User: An aspartate near the N terminus of ACP phosphodiesterase, from Pseudomonadota, is met by both a tyrosine and an arginine from my antibody Fv.

Target: MNYLAHIYLARHSDDAMVGALLGDFVKVNAQAIYPPEVVQEIQLHRYIDSYTDSHPIVRSAVQLFGEGRRRYAGIVLDVFYDHLLSRRWAQYSSGPKAELIQRFYQAVAQYEPLLPERLRAMLPHMVAQDWLGSYEELASVELAVQRISQRLSRNGHLMREGLLDVRAHYDTLAAGFDQFFPQLIRFAEQKRSSMRLLPLIAEASE

Starting Fv: VH: QVQLVQSGAEVKKPGSSVKVSCKASGGTFSRFYIHWVRQAPGQGLEWIGRILALVGRTNYNQKFKGRATITADKSTSTAYMELSSLRSEDTAVYYCARGGHNPTKLLLYWGQGTLVTVSS VL: QIQLTQSPSSLSASVGDRVTITCSASSSVSYIYWYQQKPGKAPKAWIYYTDNLESGVPSRFSGSGSGTDYTLTISSLQPEDFATYYCQQHYNNQFTFGGGTKVEIK

The predicted pose of the binder on its target:
Amino acid sequence: MNYLAHIYLARHSDDAMVGALLGDFVKVNAQAIYPPEVVQEIQLHRYIDSYTDSHPIVRSAVQLFGEGRRRYAGIVLDVFYDHLLSRRWAQYSSGPKAELIQRFYQAVAQYEPLLPERLRAMLPHMVAQDWLGSYEELASVELAVQRISQRLSRNGHLMREGLLDVRAHYDTLAAGFDQFFPQLIRFAEQKRSSMRLLPLIAEASE
Amino acid sequence: QVQLVQSGAEVKKPGSSVKVSCKASGGTFSRFYIHWVRQAPGQGLEWIGRILALVGRTNYNQKFKGRATITADKSTSTAYMELSSLRSEDTAVYYCARGGHNPTKLLLYWGQGTLVTVSS
Amino acid sequence: QIQLTQSPSSLSASVGDRVTITCSASSSVSYIYWYQQKPGKAPKAWIYYTDNLESGVPSRFSGSGSGTDYTLTISSLQPEDFATYYCQQHYNNQFTFGGGTKVEIK
Repeated sequence: MNYLAHIYLARHSDDAMVGALLGDFVKVNAQAIYPPEVVQEIQLHRYIDSYTDSHPIVRSAVQLFGEGRRRYAGIVLDVFYDHLLSRRWAQYSSGPKAELIQRFYQAVAQYEPLLPERLRAMLPHMVAQDWLGSYEELASVELAVQRISQRLSRNGHLMREGLLDVRAHYDTLAAGFDQFFPQLIRFAEQKRSSMRLLPLIAEASE
Repeated sequence: QVQLVQSGAEVKKPGSSVKVSCKASGGTFSRFYIHWVRQAPGQGLEWIGRILALVGRTNYNQKFKGRATITADKSTSTAYMELSSLRSEDTAVYYCARGGHNPTKLLLYWGQGTLVTVSS
Repeated sequence: QIQLTQSPSSLSASVGDRVTITCSASSSVSYIYWYQQKPGKAPKAWIYYTDNLESGVPSRFSGSGSGTDYTLTISSLQPEDFATYYCQQHYNNQFTFGGGTKVEIK
């Protein structure tokens, strides 16, 4: 999943939303740096991505991409799913999307000195251009895929061309999301609840 | 082991301020919320507020907003609660408390308490 | 702001009795916490997330409830259970306690 979907799944807590973002950026030893709720949500972010990548609906969506583009389809789909979530916002939330996004920007700004370098460099652009608030338009999905593709050492054009597959199969991909995303919501809630009930080793050995 | 050691008892006059300290040991200080809770003689528990020293985030009970100030010094692993414009009804034992590594365990470790007496 | 009303405010019971303490919220809450406090001592965390016992809490204690109505139950009261019990909730960065229930042994 991409940024908006991860933040949505963590919307119950400002610290949880920070952890949800950090899951793509933190590589080592988060438990030594961040508060317990942030650390838990960094771990949950990885379970959410693993569940998404292995889900039958998502695997079928990957098969709609042209030969040679399928290895990049997961990344393109993650961004595209933020677009679908944005267009269906009232279906998944009673509160305005803009209010959640502003709450998130304020929460992550408090963590700025502790953010990994790549995220600290990116965050001012994300906020100033309101990336999370712009996903209702397919053109914004295209800009996001372009930014991500520029970090590939090779074959960035194959990732960008995956947008042709998205346009060609828009309605099929959207129907798949409508079945998949409620299942992901239940998974995230159930996994988070079980993680909070398990004793952390530091509780026993402090 | 996690321990919270508070400053000693204080006697204050109405209209003055008090600042209570809470020194944490046996764990990383700044990554945990430190809460302040008070208990007037013969009465129940009342939450005052909390601080997350790592980022300087504070939250206050609305009843105390404007009178209570919670701060932290990461270098000494010490949290502070200052209550201004003291009144006789502010006479209470003031506790600090910390959560656990499991984020669902709130107010897990408690200080010994600090008696603040406001004499009229 | 969510208010918690505990009932009864105090009770007396004999060793071996079943004791039930109630905590009612002014609006729906997701979870309730319970604390035990003995005279002259700091409170102790007792039950977290409605029905999970803290480490070292005897199995005769249990928590239950949902929405606005929550309970703490002691299945067979022991002399060491003489204390005041407080419920607590948190919502939207605010924490509130119930008024407490004092349990006395006859």

What holds them together?

Model: The structures and outcomes here are all predictions, with no binding measurements behind them. Numbering runs sequentially along each chain; H: and L: mark the antibody's heavy and light chains, and unprefixed residues are the target's.

That aspartate, D15, hydrogen-bonds to H:Y33 and forms a salt bridge with H:R57. CDR-H2 also lays aliphatic side chains against P35, Y111 and L114, while CDR-H3 reaches P36, E37, Q40 and the acidic tail.

User: What does the first round, H:G100Y with H:P103F in CDR-H3, do?

Model: The pair is computed to be unfavorable. The glycine only grazed the target, while the proline rested on P36, E37 and Q40. Both new rings lean on L200, the phenylalanine also on Q40 and R196. The pose shifts and H:R98 trades E206 for E203, perhaps to accommodate the bulk.

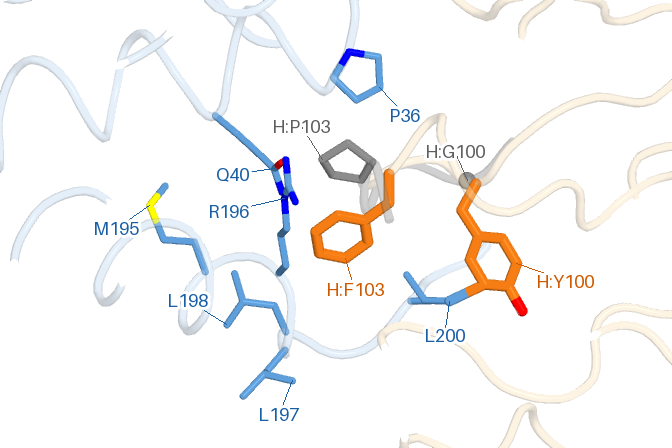
H:G100Y and H:P103F, old side chains gray and new orange, with target residues including Q40, R196 and L200 in blue. In every panel, a dashed line is a polar contact in that particular model; the text counts only contacts that most of the models share.

User: And H:R31L in CDR-H1 with H:H101D in CDR-H3?

Model: This is computed to be strongly unfavorable. The arginine bonded to the backbone of Q31 and Y34, and the histidine lay against E203 and E206; now no reliable complex emerges. Those glutamates may repel aspartate, but either mutation could be responsible.

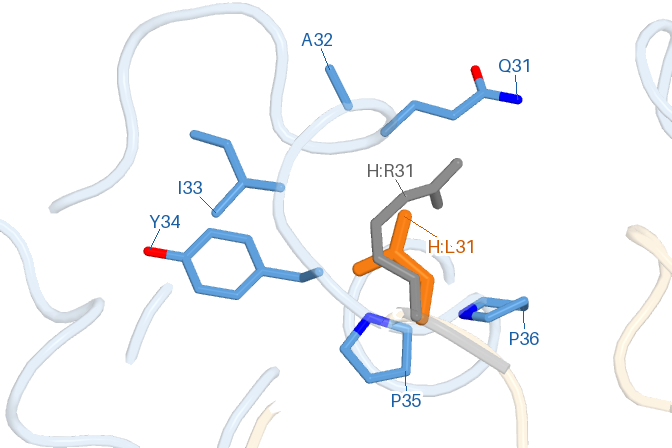
H:R31L overlaid on the earlier pose, near Q31 and Y34.

User: What about H:R57H in CDR-H2?

Model: It is computed to be unfavorable. Histidine keeps the hydrogen bond and packing with Q110 but gives up the D15 salt bridge, probably because it is shorter and mostly uncharged.

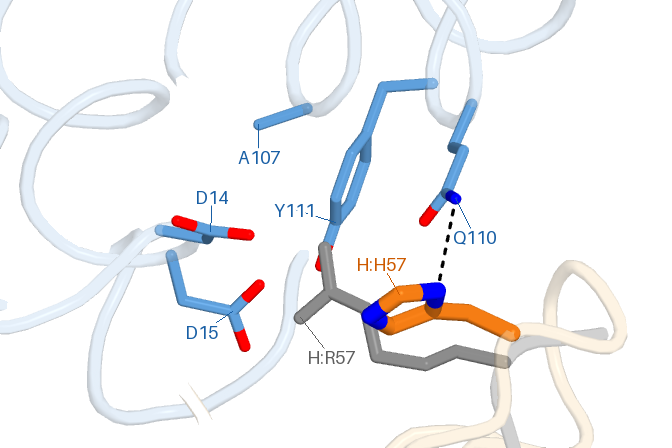
H:R57H with D15 and Q110.

User: H:L52Q, in the same loop?

Model: The computed effect is neutral, so leucine stays. Glutamine exchanges packing on P35 for a hydrogen bond to Y111, while H:Y33 releases D15. Gains and losses may cancel.

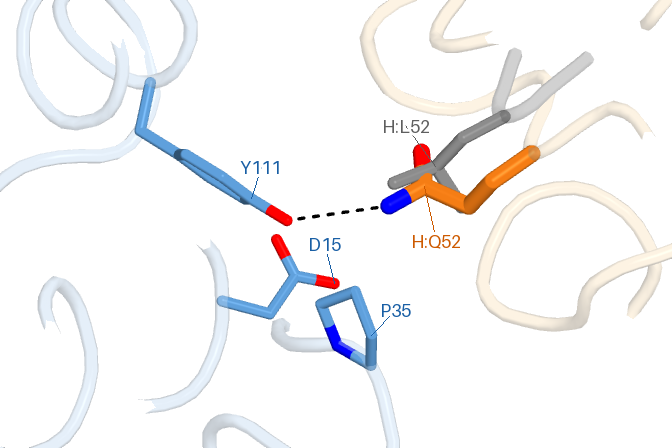
H:L52Q with D15, P35 and Y111.

User: And the framework mutation L:Y48V?

Model: It too is computed to be neutral and is not kept. Neither side chain holds a lasting target contact. Elsewhere, H:R57 switches from D15 to D14.

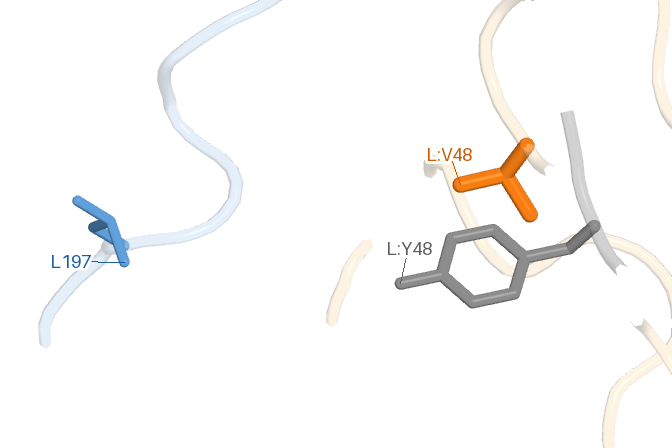
L:Y48V with L197.

User: How about H:V55D in CDR-H2 plus H:N102W in CDR-H3?

Model: Together they are computed to be strongly unfavorable, leaving the antibody's placement uncertain. Valine sat against Q110 and Y111, and the asparagine's backbone bonded to E203. Burying a charge or crowding the loop could each explain it.

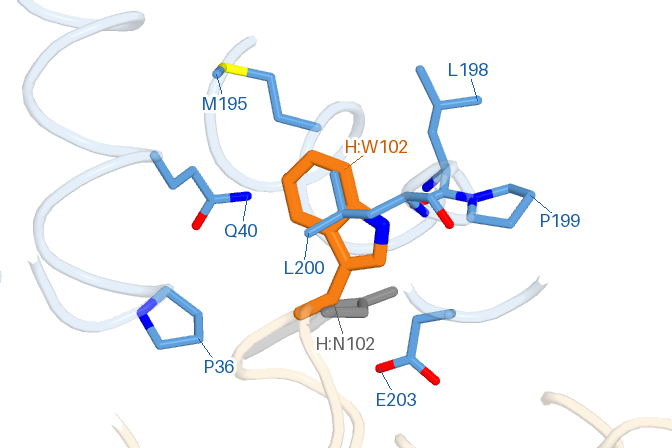
H:N102W overlaid on the earlier pose, near Q40, M195 and E203.

User: H:T28S with H:Y33D, both in CDR-H1?

Model: This pair is computed to be favorable and enters the working design. Serine bonds to E203, where threonine had no stable partner; H:R31 also pairs with E203, and H:H101 moves onto L197 and P199. The aspartate, however, replaces a hydrogen bond to D15 with a nearby like charge. That does not explain a gain, and neither mutation can be credited separately.

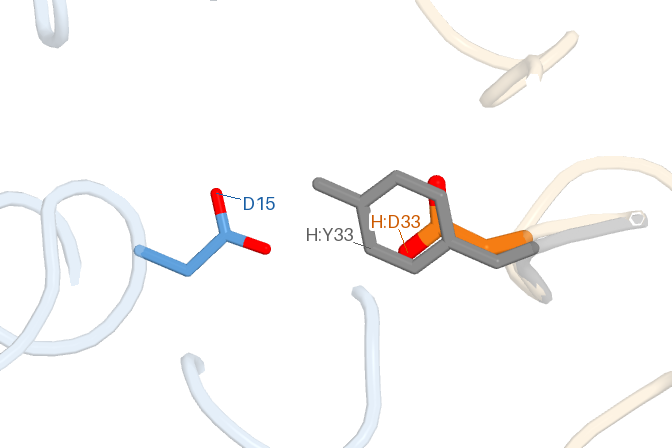
H:Y33D with D15.

User: What does H:V55S do?

Model: It is computed to be strongly unfavorable, with no dependable binding mode. Small, polar serine presumably cannot replace valine's nonpolar contact with Q110 and Y111, which also fits the earlier aspartate result.

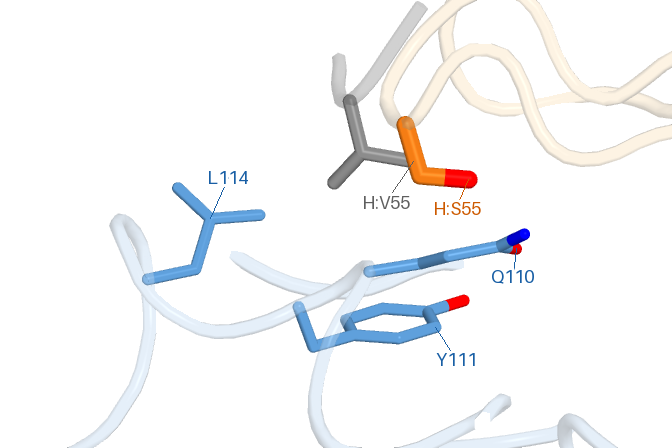
H:V55S with Q110, Y111 and L114.

User: And H:K105Y in CDR-H3?

Model: That mutation is computed to be favorable and is carried forward. Lysine merely brushed E206, whereas tyrosine lies against H12 and E37 and hydrogen-bonds to both, apparently linking two stretches of the target. L:S30 gains a bond to E189, though H:S28 loses its bond to E203.

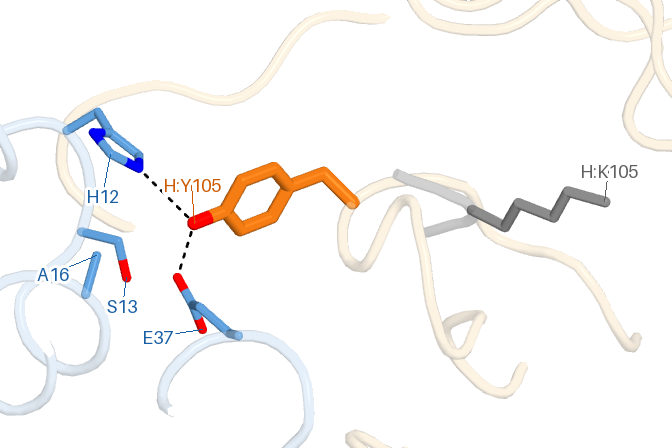
H:K105Y near H12 and E37, with the old binder overlaid on the new pose.

User: L:N93H, in CDR-L3?

Model: The computed result is strongly unfavorable. Asparagine bonded to both the backbone and side chain of D14. Histidine turns to D15 instead, and H:R50 loses its salt bridge there, suggesting that the ring disrupts a closely fitted polar network.

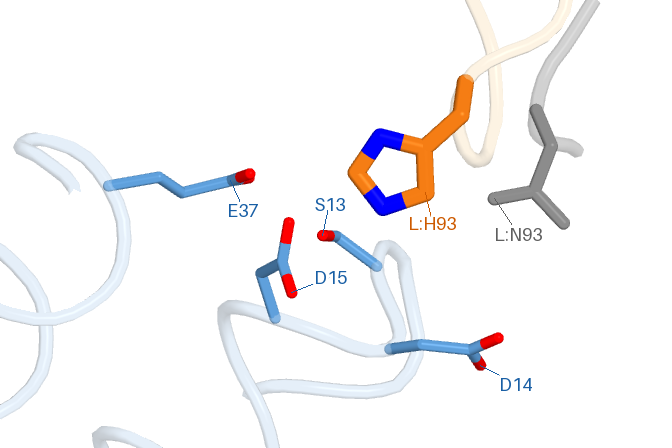
L:N93H near D14 and D15, with the old binder overlaid on the new pose.

User: What happens with H:R57S?

Model: Serine is computed to be strongly unfavorable, and no convincing complex forms. It likely lacks both the charge to pair with D15 and the reach to hold Q110, as arginine did.

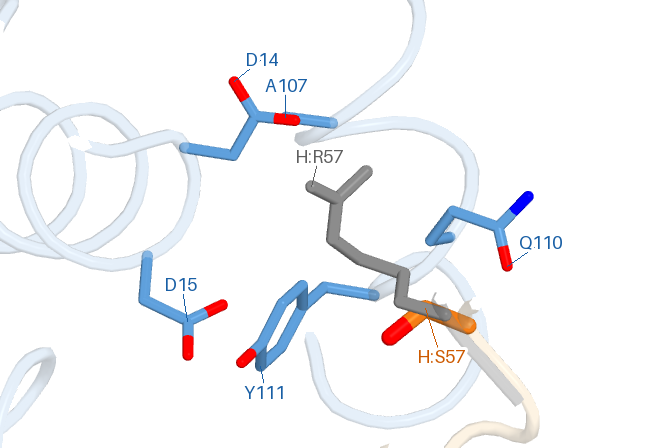
H:R57S with D14, D15 and Q110.

User: And H:R50M in CDR-H2 with the reversion H:Y105K?

Model: This round is computed to be strongly unfavorable. Methionine forfeits the arginine's salt bridge to D15. Lysine pairs with E37 but drops tyrosine's contacts with H12, and H:R57 loses its bond to Q110. The two mutations' costs cannot be separated.

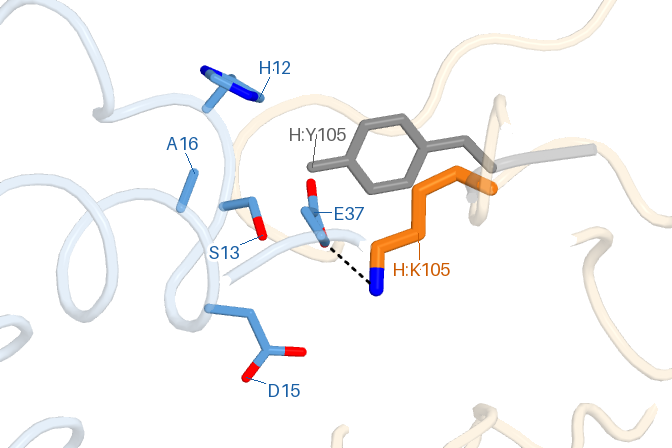
H:Y105K with H12, D15 and E37.

User: How does L:N92G in CDR-L3 fare?

Model: It is computed to be favorable and joins the working design. The asparagine's bond to R103 goes, but the backbone bond with H12 survives. H:R57 adds a salt bridge to D14, H:N102 bonds to Q40, and L:N93 exchanges one D14 bond for S13. Glycine's flexibility may let the neighbouring loops settle.

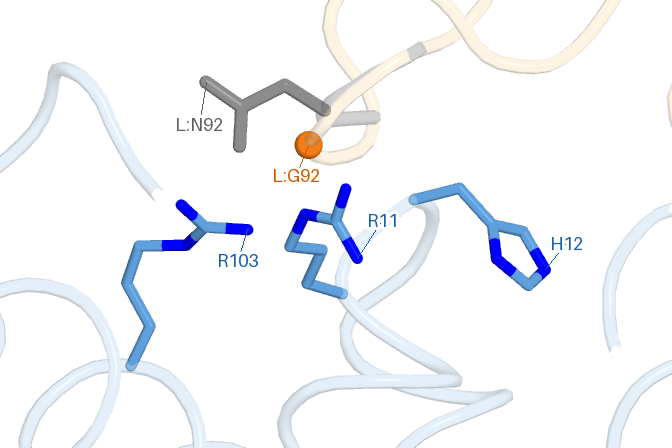
L:N92G with R11, H12 and R103.

User: H:R31N together with H:Y105F?

Model: They are computed to be strongly unfavorable, giving no trustworthy pose. Phenylalanine lacks the hydroxyl for bonding to H12, while the arginine only skimmed A32 through P36. These contacts hardly explain so large a drop.

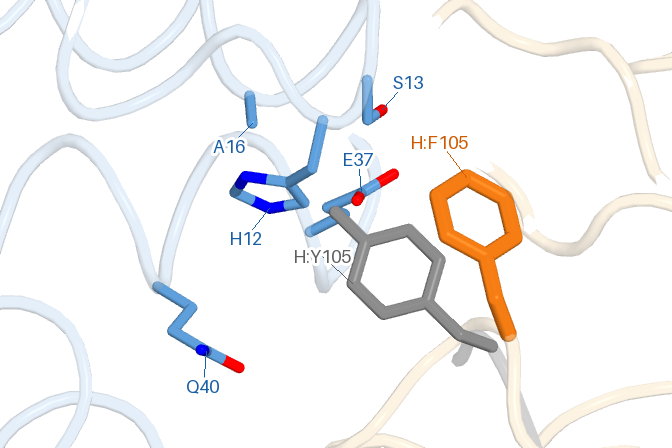
H:Y105F with H12, S13 and E37.

User: What about H:R57I?

Model: Isoleucine is computed to be strongly unfavorable. Arginine paired with D14 and D15 and stretched along A107, Q110 and Y111; its replacement scarcely reaches Q110, and H:Y105 loses H12. Hydrophobicity seems no substitute for length and charge.

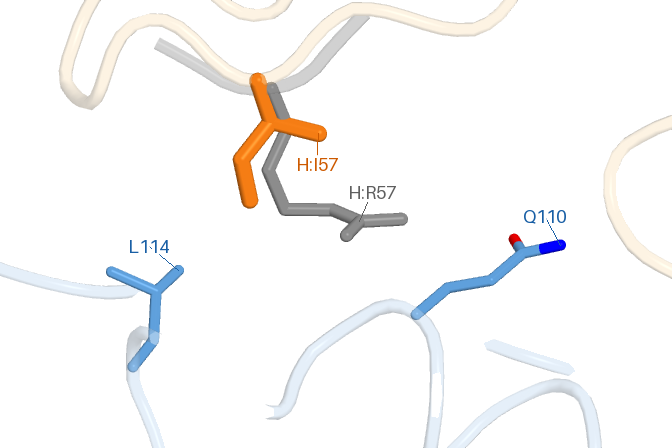
H:R57I near Q110 and L114, with the old binder overlaid on the new pose.

User: And H:Y105F alone?

Model: Alone, it is computed to be unfavorable. The ring still rests on H12, S13 and E37, but the H12 hydrogen bond disappears, pointing to a useful hydroxyl. The drop is smaller than with H:R31N included, so that mutation probably carries its own cost.

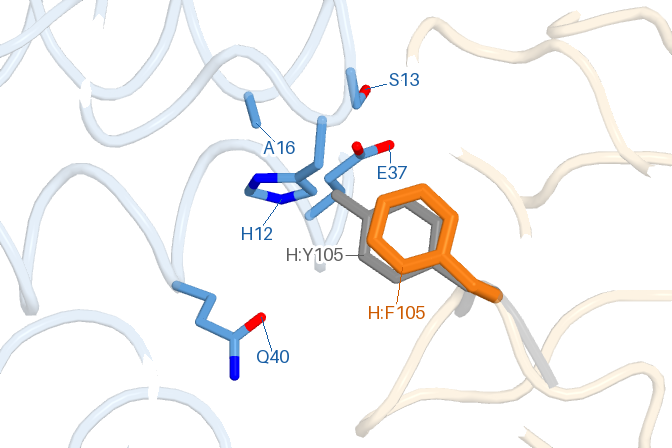
H:Y105F with H12, S13, A16 and E37.

User: H:T104H in CDR-H3 with L:Y49R in CDR-L2?

Model: The combination is computed to be unfavorable. Histidine adds P36 to threonine's contact with E37. Tyrosine bonded to Q40 and lay against R192 and S193, whereas arginine just grazes S193. That loss may outweigh the added packing, though neither mutation is tested alone.

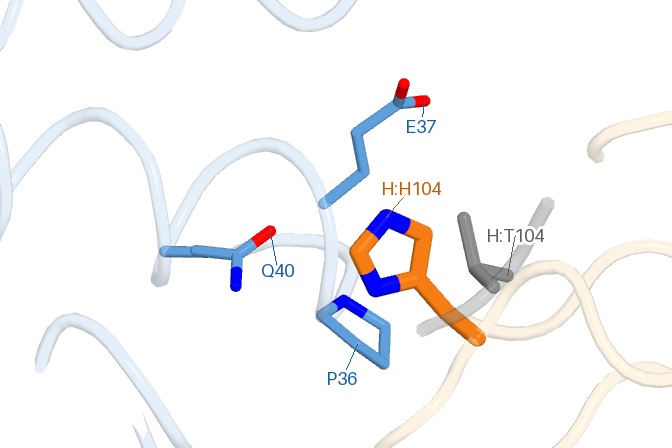
H:T104H with P36, E37 and Q40.

User: Which design comes out best, and what does this target want?

Model: The best carries H:T28S, H:Y33D, H:K105Y and L:N92G, which together are computed to be strongly favorable relative to the start.

Final Fv: VH: QVQLVQSGAEVKKPGSSVKVSCKASGGSFSRFDIHWVRQAPGQGLEWIGRILALVGRTNYNQKFKGRATITADKSTSTAYMELSSLRSEDTAVYYCARGGHNPTYLLLYWGQGTLVTVSS VL: QIQLTQSPSSLSASVGDRVTITCSASSSVSYIYWYQQKPGKAPKAWIYYTDNLESGVPSRFSGSGSGTDYTLTISSLQPEDFATYYCQQHYGNQFTFGGGTKVEIK

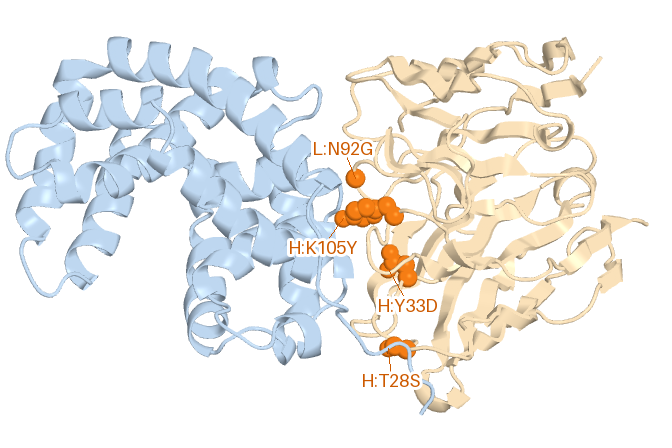
The final complex, target pale blue and binder pale orange, with mutated side chains as orange spheres.

The predictions favor long, positive side chains facing D14 and D15: above all H:R57, and probably H:R50. Beside them they favor nonpolar contact with Y111 from H:V55, while H:L52 and H:L54 cover P35, with glutamine tolerated at H:52.

Around H12 through D14, they favor a ring with a hydroxyl at H:105, glycine at L:92 and asparagine at L:93. L:Y31 and L:Y49 extend the interface onto R192, and H:H101 and H:N102 hold the segment around L197. H:R31 seems worth retaining despite its light contact. H:D33 remains close to the like charge of E37, so its own value is uncertain.

The predictions argue against shortening H:R57, making H:V55 polar, putting histidine at L:93 or removing the H:Y105 hydroxyl. On the weaker evidence of paired mutations, they also discourage bulky aromatics or an acid at H:100 through H:103.